# Tuning a minibinder against a Lactococcus helix-turn-helix regulator

The starting design is a 94-residue minibinder that sits against its target using its third and fourth helices and two loop residues. The target is a helix-turn-helix transcriptional regulator from Lactococcus, possibly just one domain of it. Every structure and binding effect here is computed, and none is measured.

Target sequence: MLKDRLKTLRHEKRLTQKEVADKLGTSYQTYQQWERGVRTPKIASLNQLAEIFNVSTDYLAGRDDSLDELFNIIRENNPTGEDKQALIQLIDSYFKNRE

Starting binder: SLSRRERAERLRRRLVAVFYEGRRRGLSESEIVRAIREEAARLGVPNIPEILARAVVRVGRGLSPEEFEEYMAMVAKDDVRDAEYDEAQRAALQ

Computed backbone of the complex, before any changes:
Amino acid sequence: MLKDRLKTLRHEKRLTQKEVADKLGTSYQTYQQWERGVRTPKIASLNQLAEIFNVSTDYLAGRDDSLDELFNIIRENNPTGEDKQALIQLIDSYFKNRE
Amino acid sequence: SLSRRERAERLRRRLVAVFYEGRRRGLSESEIVRAIREEAARLGVPNIPEILARAVVRVGRGLSPEEFEEYMAMVAKDDVRDAEYDEAQRAALQ
């Protein structure tokens, strides 16, 4: 989620919420609301945040997709064609039997 | 009950200990991440995102013990504040 990425990147840069807000030229309250997920920054603010944190805008605006971790695990193991077929069967069986 | 500052100091101390104990035992990054999230939950901070916990482990590997203590003081302060915000939001919805 965007809010979690903002908090994480800010901590990695060792910045306070006020310091980030100051860099953006926005109020502390506005930045805090973004980090809490109460409000979503507009594209112009996302671009500025990406520059401040030295990441792509796509990374910041990336989907909160619970499947991303699964895809990363699969990809990192360099699956063969056989591995992929076995995974397909396991996933299909799981969903057919979970009830 | 503990003040916000006392909660943050306890969280800082315990998460630093979990990190170094995990390193001493040769635990993987994922194992240390899980241990950090579990300990934080036990201390009343149940919603530390996995991405944040991974960043803590990655940053800790590159810092001296003194630097990591300072980093973790900031992290724990933010996490306790956010946990208290979540607690207050739940109470307001009763």
């Amino acid at each position: 989620m965007l809010k979690d990425r903002l908090k994480t990147l800010r901590h990695e840069k060792r910045l306070t919420q006020k310091e980030v807000a100051d860099k953006l030229g926005t109020s502390y309250q506005t930045y805090q609301q973004w980090e809490r997920g109460v409000r979503t920054p507009k594209i112009a603010s996302l671009n500025q945040l990406a520059e401040i944190f030295n990441v792509s805008t796509d990374y910041l605006a990336g989907r909160d997709d619970s499947l991303d971790e699964l895809f990363n695990i699969i990809r990192e193991n360099n699956p063969t064609g056989e591995d992929k077929q076995a995974l397909i069967q396991l996933i299909d069986s799981y969903f057919k039997n979970r009830e | 009950s503990l003040s916000r500052r006392e909660r943050a100091e306890r969280l800082r101390r315990r998460l630093v200990a979990v990190f170094y104990e995990g390193r001493r035992r040769g635990l993987s990054e994922s194992e240390i991440v899980r241990a950090i999230r579990e300990e934080a939950a036990r201390l009343g901070v149940p919603n530390i995102p996995e991405i944040l916990a991974r960043a803590v482990v990655r940053v800790g590997r590159g810092l001296s013990p003194e630097e990591f203590e300072e980093y973790m003081a900031m992290v724990a302060k933010d996490d306790v504040r956010d946990a208290e915000y979540d607690e207050a939001q739940r109470a307001a919805l009763q």

On binder helix 3, I51, L52 and A55 line the target helix bearing K7, T8, H11 and E12, while R58 pairs with E12. On helix 4, Y71, M74 and V75 gather around the target's H11, and D78, D79 and D82 form salt bridges with its R10 or K7. Further along, the binder's R81 lies near the like-charged R10 and R36, and Y85 rests on R36. From the loops, P49 touches the target's D4 and L63 its R14.

Each mutant is made from the incumbent, the best design so far, and compared with it.

## 1. Position 27

Problem: The binder's L27 lies in a loop and has no lasting contact with the target. What follows from L to A at position 27?

Solution: The modelled interaction gets stronger, and this mutant becomes the incumbent. A27 makes no lasting contact either, so the contacts leave the gain unexplained. Any effect is presumably indirect.

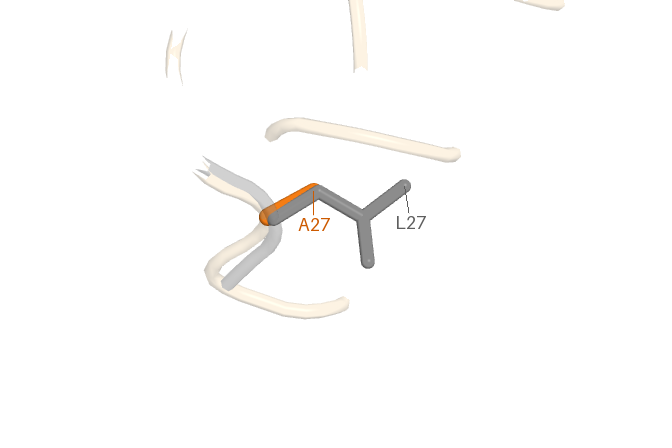
L to A at position 27, with the old binder overlaid on the new pose, the old side chain gray, the new one orange, and no target residue (otherwise blue) near enough to draw. The close-ups each come from a single predicted structure, whose polar contacts are dashed; the discussion ignores those that don't recur across predictions.

## 2. Position 54

Problem: R54, on binder helix 3, forms a salt bridge with the target's E76. How does R to N at position 54 fare?

Solution: The modelled interaction gets much weaker, and the binder can no longer be placed reliably. Asparagine is short and neutral, so it probably cannot replace arginine's pairing with the carboxylate.

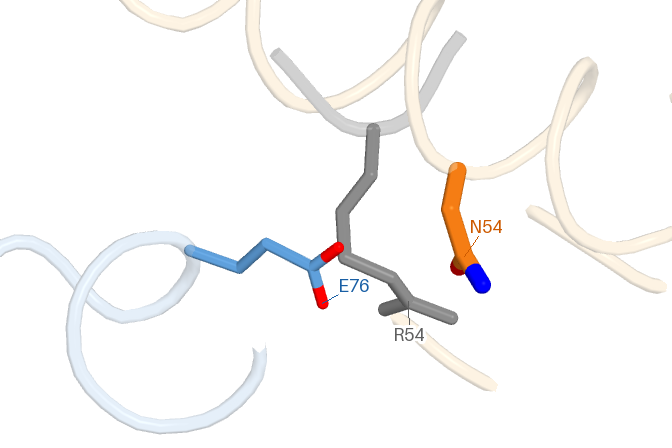
R to N at position 54, overlaid on the earlier pose, with target E76.

## 3. Position 51

Problem: The binder's I51, on helix 3, rests against the target's T8. What does I to E at position 51 do?

Solution: It greatly weakens the modelled interaction. No dependable pose emerges. Glutamate likely pays a price for burying its charge where a nonpolar side chain fitted.

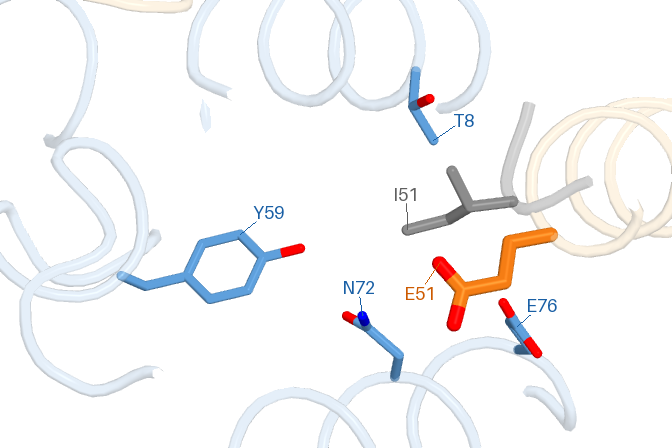
I to E at position 51, overlaid on the earlier pose, with target T8, Y59, N72 and E76.

## 4. Position 75

Problem: V75, on binder helix 4, touches the target's H11. What comes of V to L at position 75?

Solution: The modelled interaction is far weaker, with the binding arrangement left uncertain. Both residues are hydrophobic, which points to shape: the longer leucine may not fit beside H11.

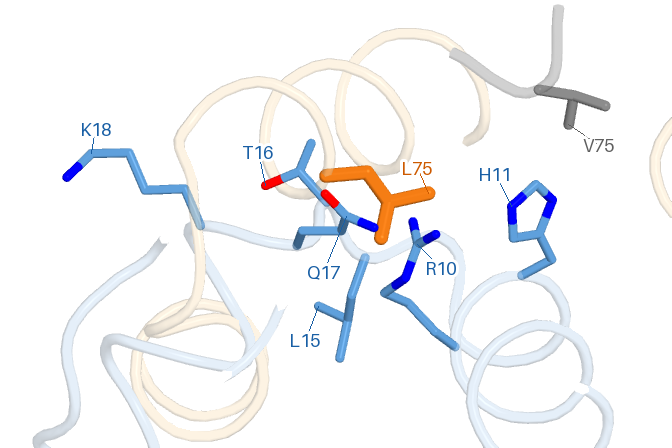
V to L at position 75, overlaid on the earlier pose, with target residues including R10, H11 and Q17.

## 5. Position 82

Problem: The binder's D82, on helix 4, pairs with the target's K7 but also lies near the like-charged E35. What happens with D to Y at position 82?

Solution: The modelled interaction weakens sharply, and no convincing pose remains. Tyrosine removes the charge, and the attraction to K7 probably matters more than any repulsion from E35.

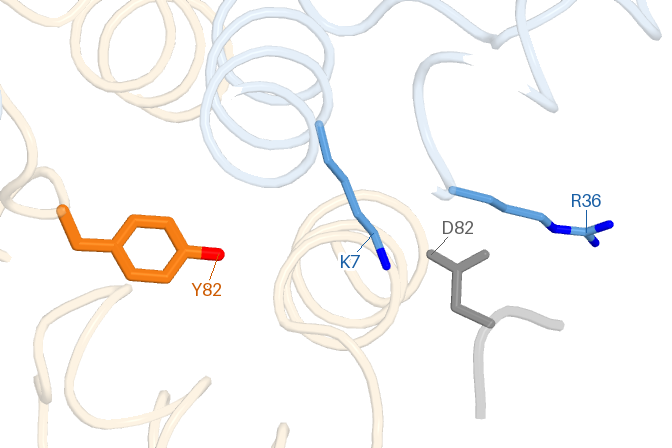
D to Y at position 82, overlaid on the earlier pose, with target K7 and R36.

## 6. Position 67

Problem: E67, on binder helix 4, only grazes the target's R14. How does E to I at position 67 turn out?

Solution: The result is a much weaker modelled interaction and an unresolved pose. So faint a contact hardly explains this, though the acid may help by complementing the positive target surface nearby.

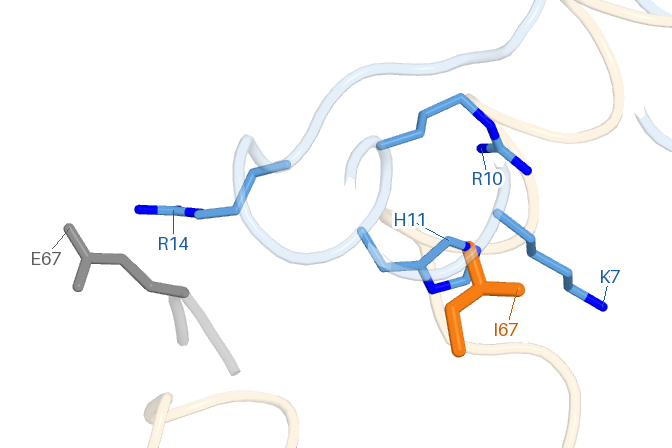
E to I at position 67, overlaid on the earlier pose, with target K7, R10, H11 and R14.

## 7. Position 74

Problem: The binder's M74, on helix 4, lies against the target's H11, R14 and T16. What is the effect of M to E at position 74?

Solution: The modelled interaction stays about the same, and the incumbent is kept. E74 just brushes H11. The binder's V59 leaves E12 and R14, and Y71 loses a hydrogen bond to the H11 backbone. Meanwhile L52 gains a backbone hydrogen bond to T8, and D78 comes near the target's like-charged E35. Perhaps the positive surroundings suit an acid well enough to offset the lost packing.

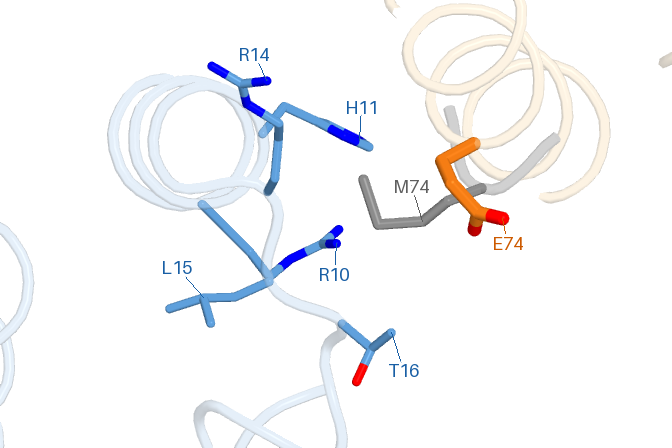
M to E at position 74, with target R10, H11, R14, L15 and T16.

## 8. Position 71

Problem: Y71, on binder helix 4, hydrogen-bonds to the backbone of the target's H11 and packs against H11 and R14. Where does Y to W at position 71 lead?

Solution: It leads to a far weaker modelled interaction, without a trustworthy pose. Tryptophan lacks the hydroxyl, and its wider ring may crowd the site.

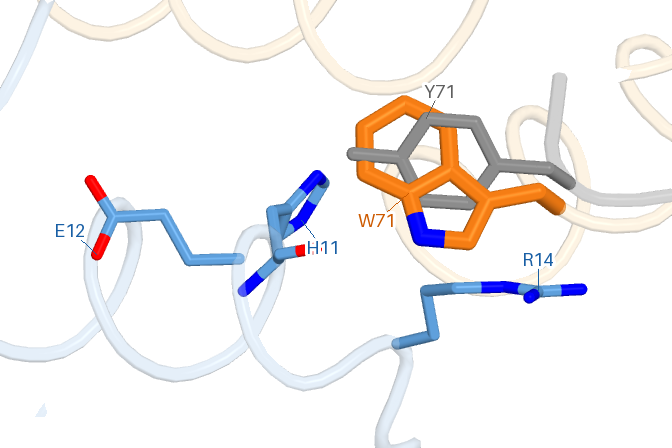
Y to W at position 71, overlaid on the earlier pose, with target H11, E12 and R14.

## 9. Position 49

Problem: The binder's P49 sits in the loop before helix 3 and touches the target's D4. What follows from P to S at position 49?

Solution: The modelled interaction gets much weaker, and the binder's placement becomes doubtful. Serine offers less packing surface and may loosen a backbone that proline held in shape.

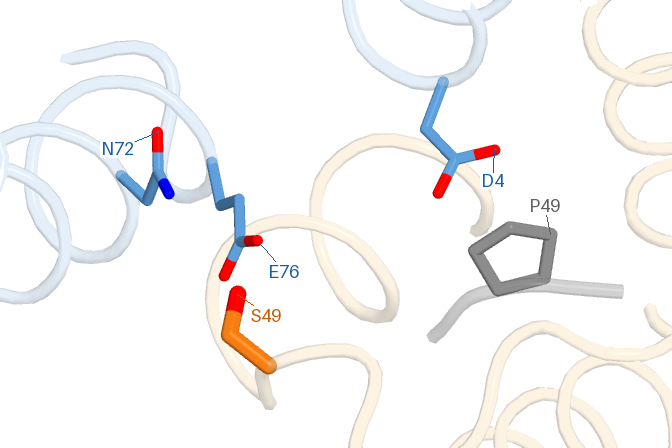
P to S at position 49, overlaid on the earlier pose, with target D4, N72 and E76.

## 10. Position 63

Problem: L63, in the loop between binder helices 3 and 4, leans on the target's R14. How does L to H at position 63 fare?

Solution: Much of the modelled interaction's strength is lost, along with any clear pose. A flat, polar ring probably matches arginine's hydrocarbon stem less well than leucine does.

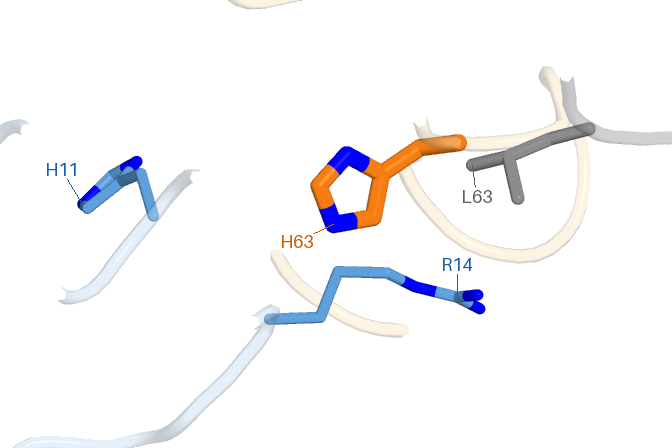
L to H at position 63, overlaid on the earlier pose, with target H11 and R14.

## 11. Position 55

Problem: The binder's A55, on helix 3, sits against the target's E12. What does A to I at position 55 do?

Solution: The modelled interaction becomes far weaker, and the complex has no reliable arrangement. The helices likely approach too closely here to admit a branched side chain.

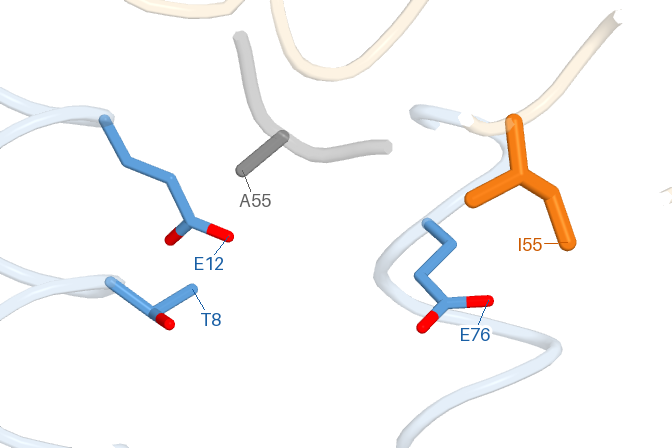
A to I at position 55, overlaid on the earlier pose, with target T8, E12 and E76.

## 12. Position 78

Problem: D78, on binder helix 4, forms a salt bridge with the target's R10, and both touches and hydrogen-bonds to H11. What comes of D to Y at position 78?

Solution: A large drop in the modelled interaction follows, with no credible pose. Tyrosine cannot form the salt bridge and is probably too large to reproduce the bond to H11.

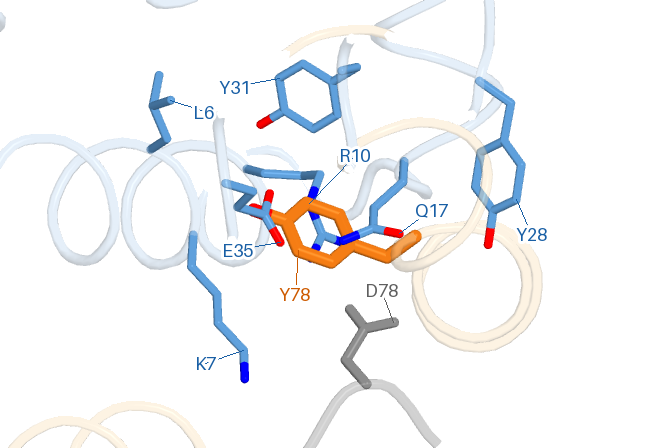
D to Y at position 78, overlaid on the earlier pose, with target residues including K7, R10, Q17 and E35.

## 13. Position 54

Problem: The incumbent's R54, on helix 3, pairs with the target's E76. What happens with R to K at position 54?

Solution: The modelled interaction gets much weaker, and the pose is uncertain. Since lysine keeps the charge yet fares as asparagine did, arginine's reach or its forked hydrogen-bonding group seems to matter.

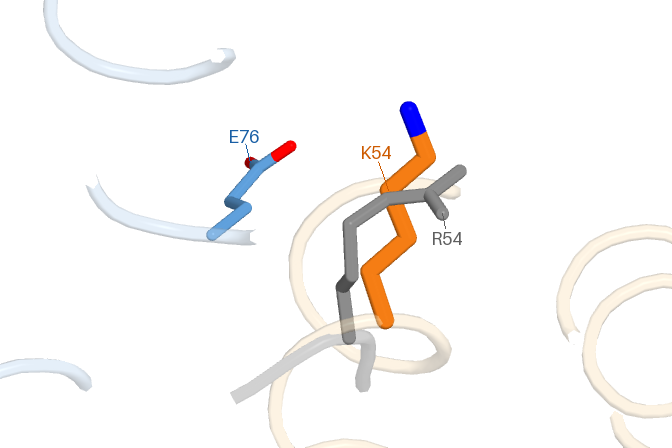
R to K at position 54, overlaid on the earlier pose, with target E76.

## 14. Position 79

Problem: The binder's D79, on helix 4, forms a salt bridge with the target's K7. How does D to W at position 79 turn out?

Solution: The modelled interaction gets stronger, so this mutant takes over as the incumbent. W79 hydrogen-bonds to the target's H11. The binder's V56 also reaches H11, and D78 comes near the like-charged E35, while P49, L52 and Y71 lose packing against D4, T8 and H11 respectively. The old salt bridge may be dispensable because D82 also pairs with K7, leaving the indole free to engage H11.

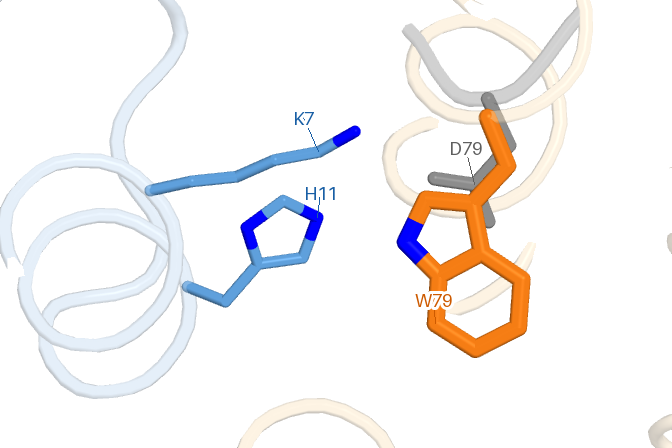
D to W at position 79, with target K7 and H11.

## 15. Position 74

Problem: In the incumbent, M74 on helix 4 rests on the target's R14, L15 and T16. What is the effect of M to F at position 74?

Solution: A stronger modelled interaction makes this mutant the incumbent. F74 keeps those neighbors and adds H11. The binder's P49 regains D4 and I51 picks up D4 and R5, while V56 leaves H11 and V59 leaves E12 and R14. The broad ring probably covers this patch better than methionine, although the glutamate mutant suggests that packing here is helpful rather than essential.

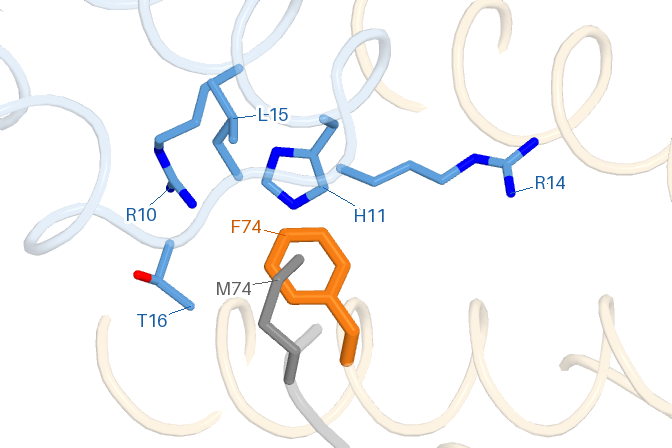
M to F at position 74, with target R10, H11, R14, L15 and T16.

## 16. Position 82

Problem: The binder's D82, on helix 4, still pairs with the target's K7 and lies near E35. Where does D to N at position 82 lead?

Solution: The modelled interaction weakens greatly, leaving no dependable pose. Asparagine is nearly the size of aspartate, so this result and the tyrosine mutant both point to a need for negative charge.

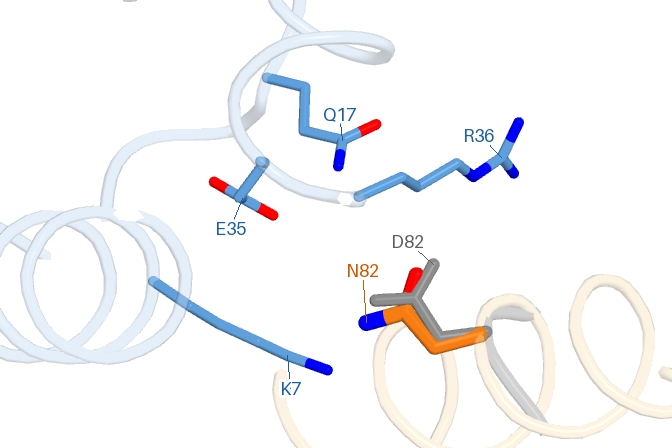
D to N at position 82, overlaid on the earlier pose, with target K7, Q17, E35 and R36.

## 17. Position 63

Problem: The binder's loop residue L63 still leans on the target's R14. What follows from L to A at position 63?

Solution: The modelled interaction is much weaker. A63 keeps no lasting hold on the target. The binder's Y71 gains packing against H11, but I51 loses R5 and T8, and L52 loses H11. Alanine seems too short to reach R14, and its effects appear to spread to helix 3.

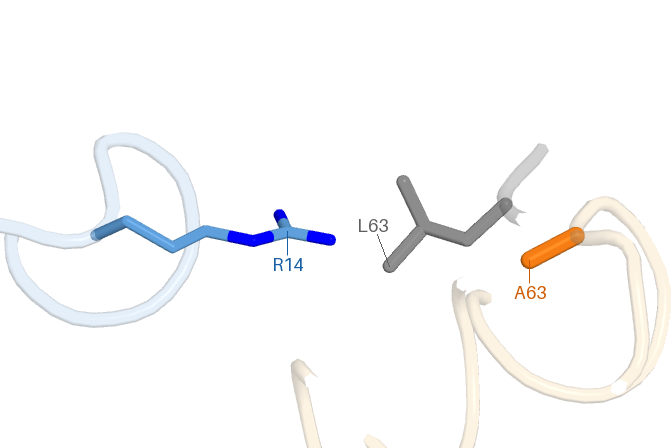
L to A at position 63, with target R14.

## 18. Position 63

Problem: With the incumbent's loop residue L63 against the target's R14, how does L to Y at position 63 fare?

Solution: The modelled interaction gets far weaker, even though Y63 hydrogen-bonds to R14. The binder's L52, A55 and Y71 gain packing against D4, T8 and H11 respectively, but I51 again loses R5 and T8, and L52 loses H11. Taken with histidine and alanine, this suggests that leucine's nonpolar shape is worth more here than a hydrogen bond.

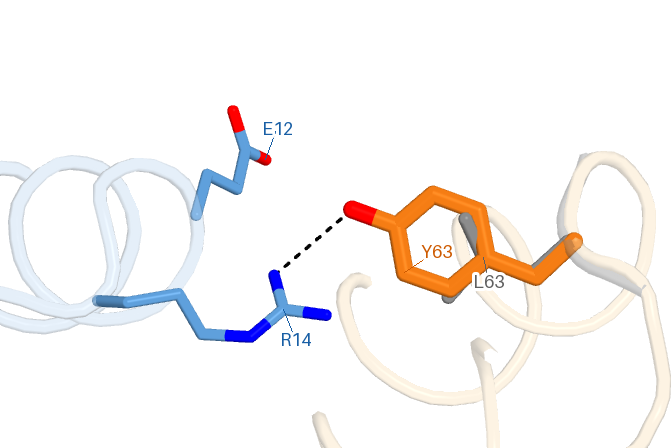
L to Y at position 63, with the old binder overlaid on the new pose and target E12 and R14 drawn.

## The resulting design

The best design is mutant 15, which carries L to A at position 27, D to W at position 79 and M to F at position 74. Its modelled interaction is far stronger than the starting design's, and its interface is predicted with confidence.

Final binder: SLSRRERAERLRRRLVAVFYEGRRRGASESEIVRAIREEAARLGVPNIPEILARAVVRVGRGLSPEEFEEYMAFVAKDWVRDAEYDEAQRAALQ

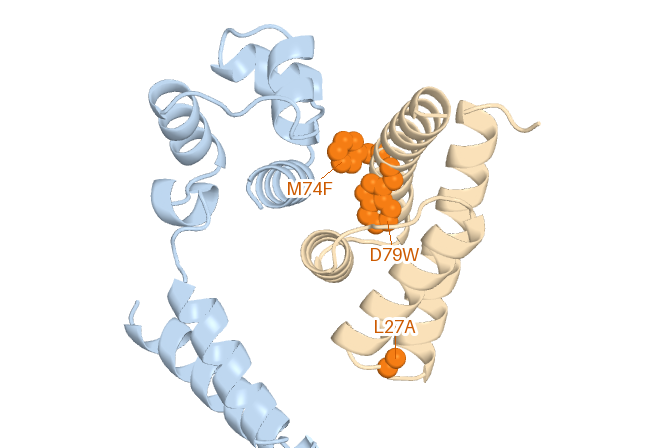
The whole final complex, with the target pale blue, the binder pale orange and the changed side chains as orange spheres.

## What this target wants

The predictions favor a binder that surrounds the target's H11 and R14. Binder helix 4 does this with aromatics at 71, 74 and 79, specifically Y, F and W, and a compact valine at 75. Leucine at 63 covers R14 from the loop.

Along the target helix from D4 to E12, the predictions favor close nonpolar packing from P49, I51, L52 and a small A55. They also favor acids at 78 and 82, facing the target's R10 and K7, despite the nearby E35. Arginine is preferred at 54, although its salt bridge to E76 is not among the final design's contacts. Glutamate at 67 and alanine at 27 are favored for less clear reasons.

The changes to avoid, by these predictions, are removing the charge at 67, 78 or 82, adding one at 51, enlarging 55, 71 or 75, and replacing P49, R54 or L63. Even swaps between similar residues can be costly on this surface.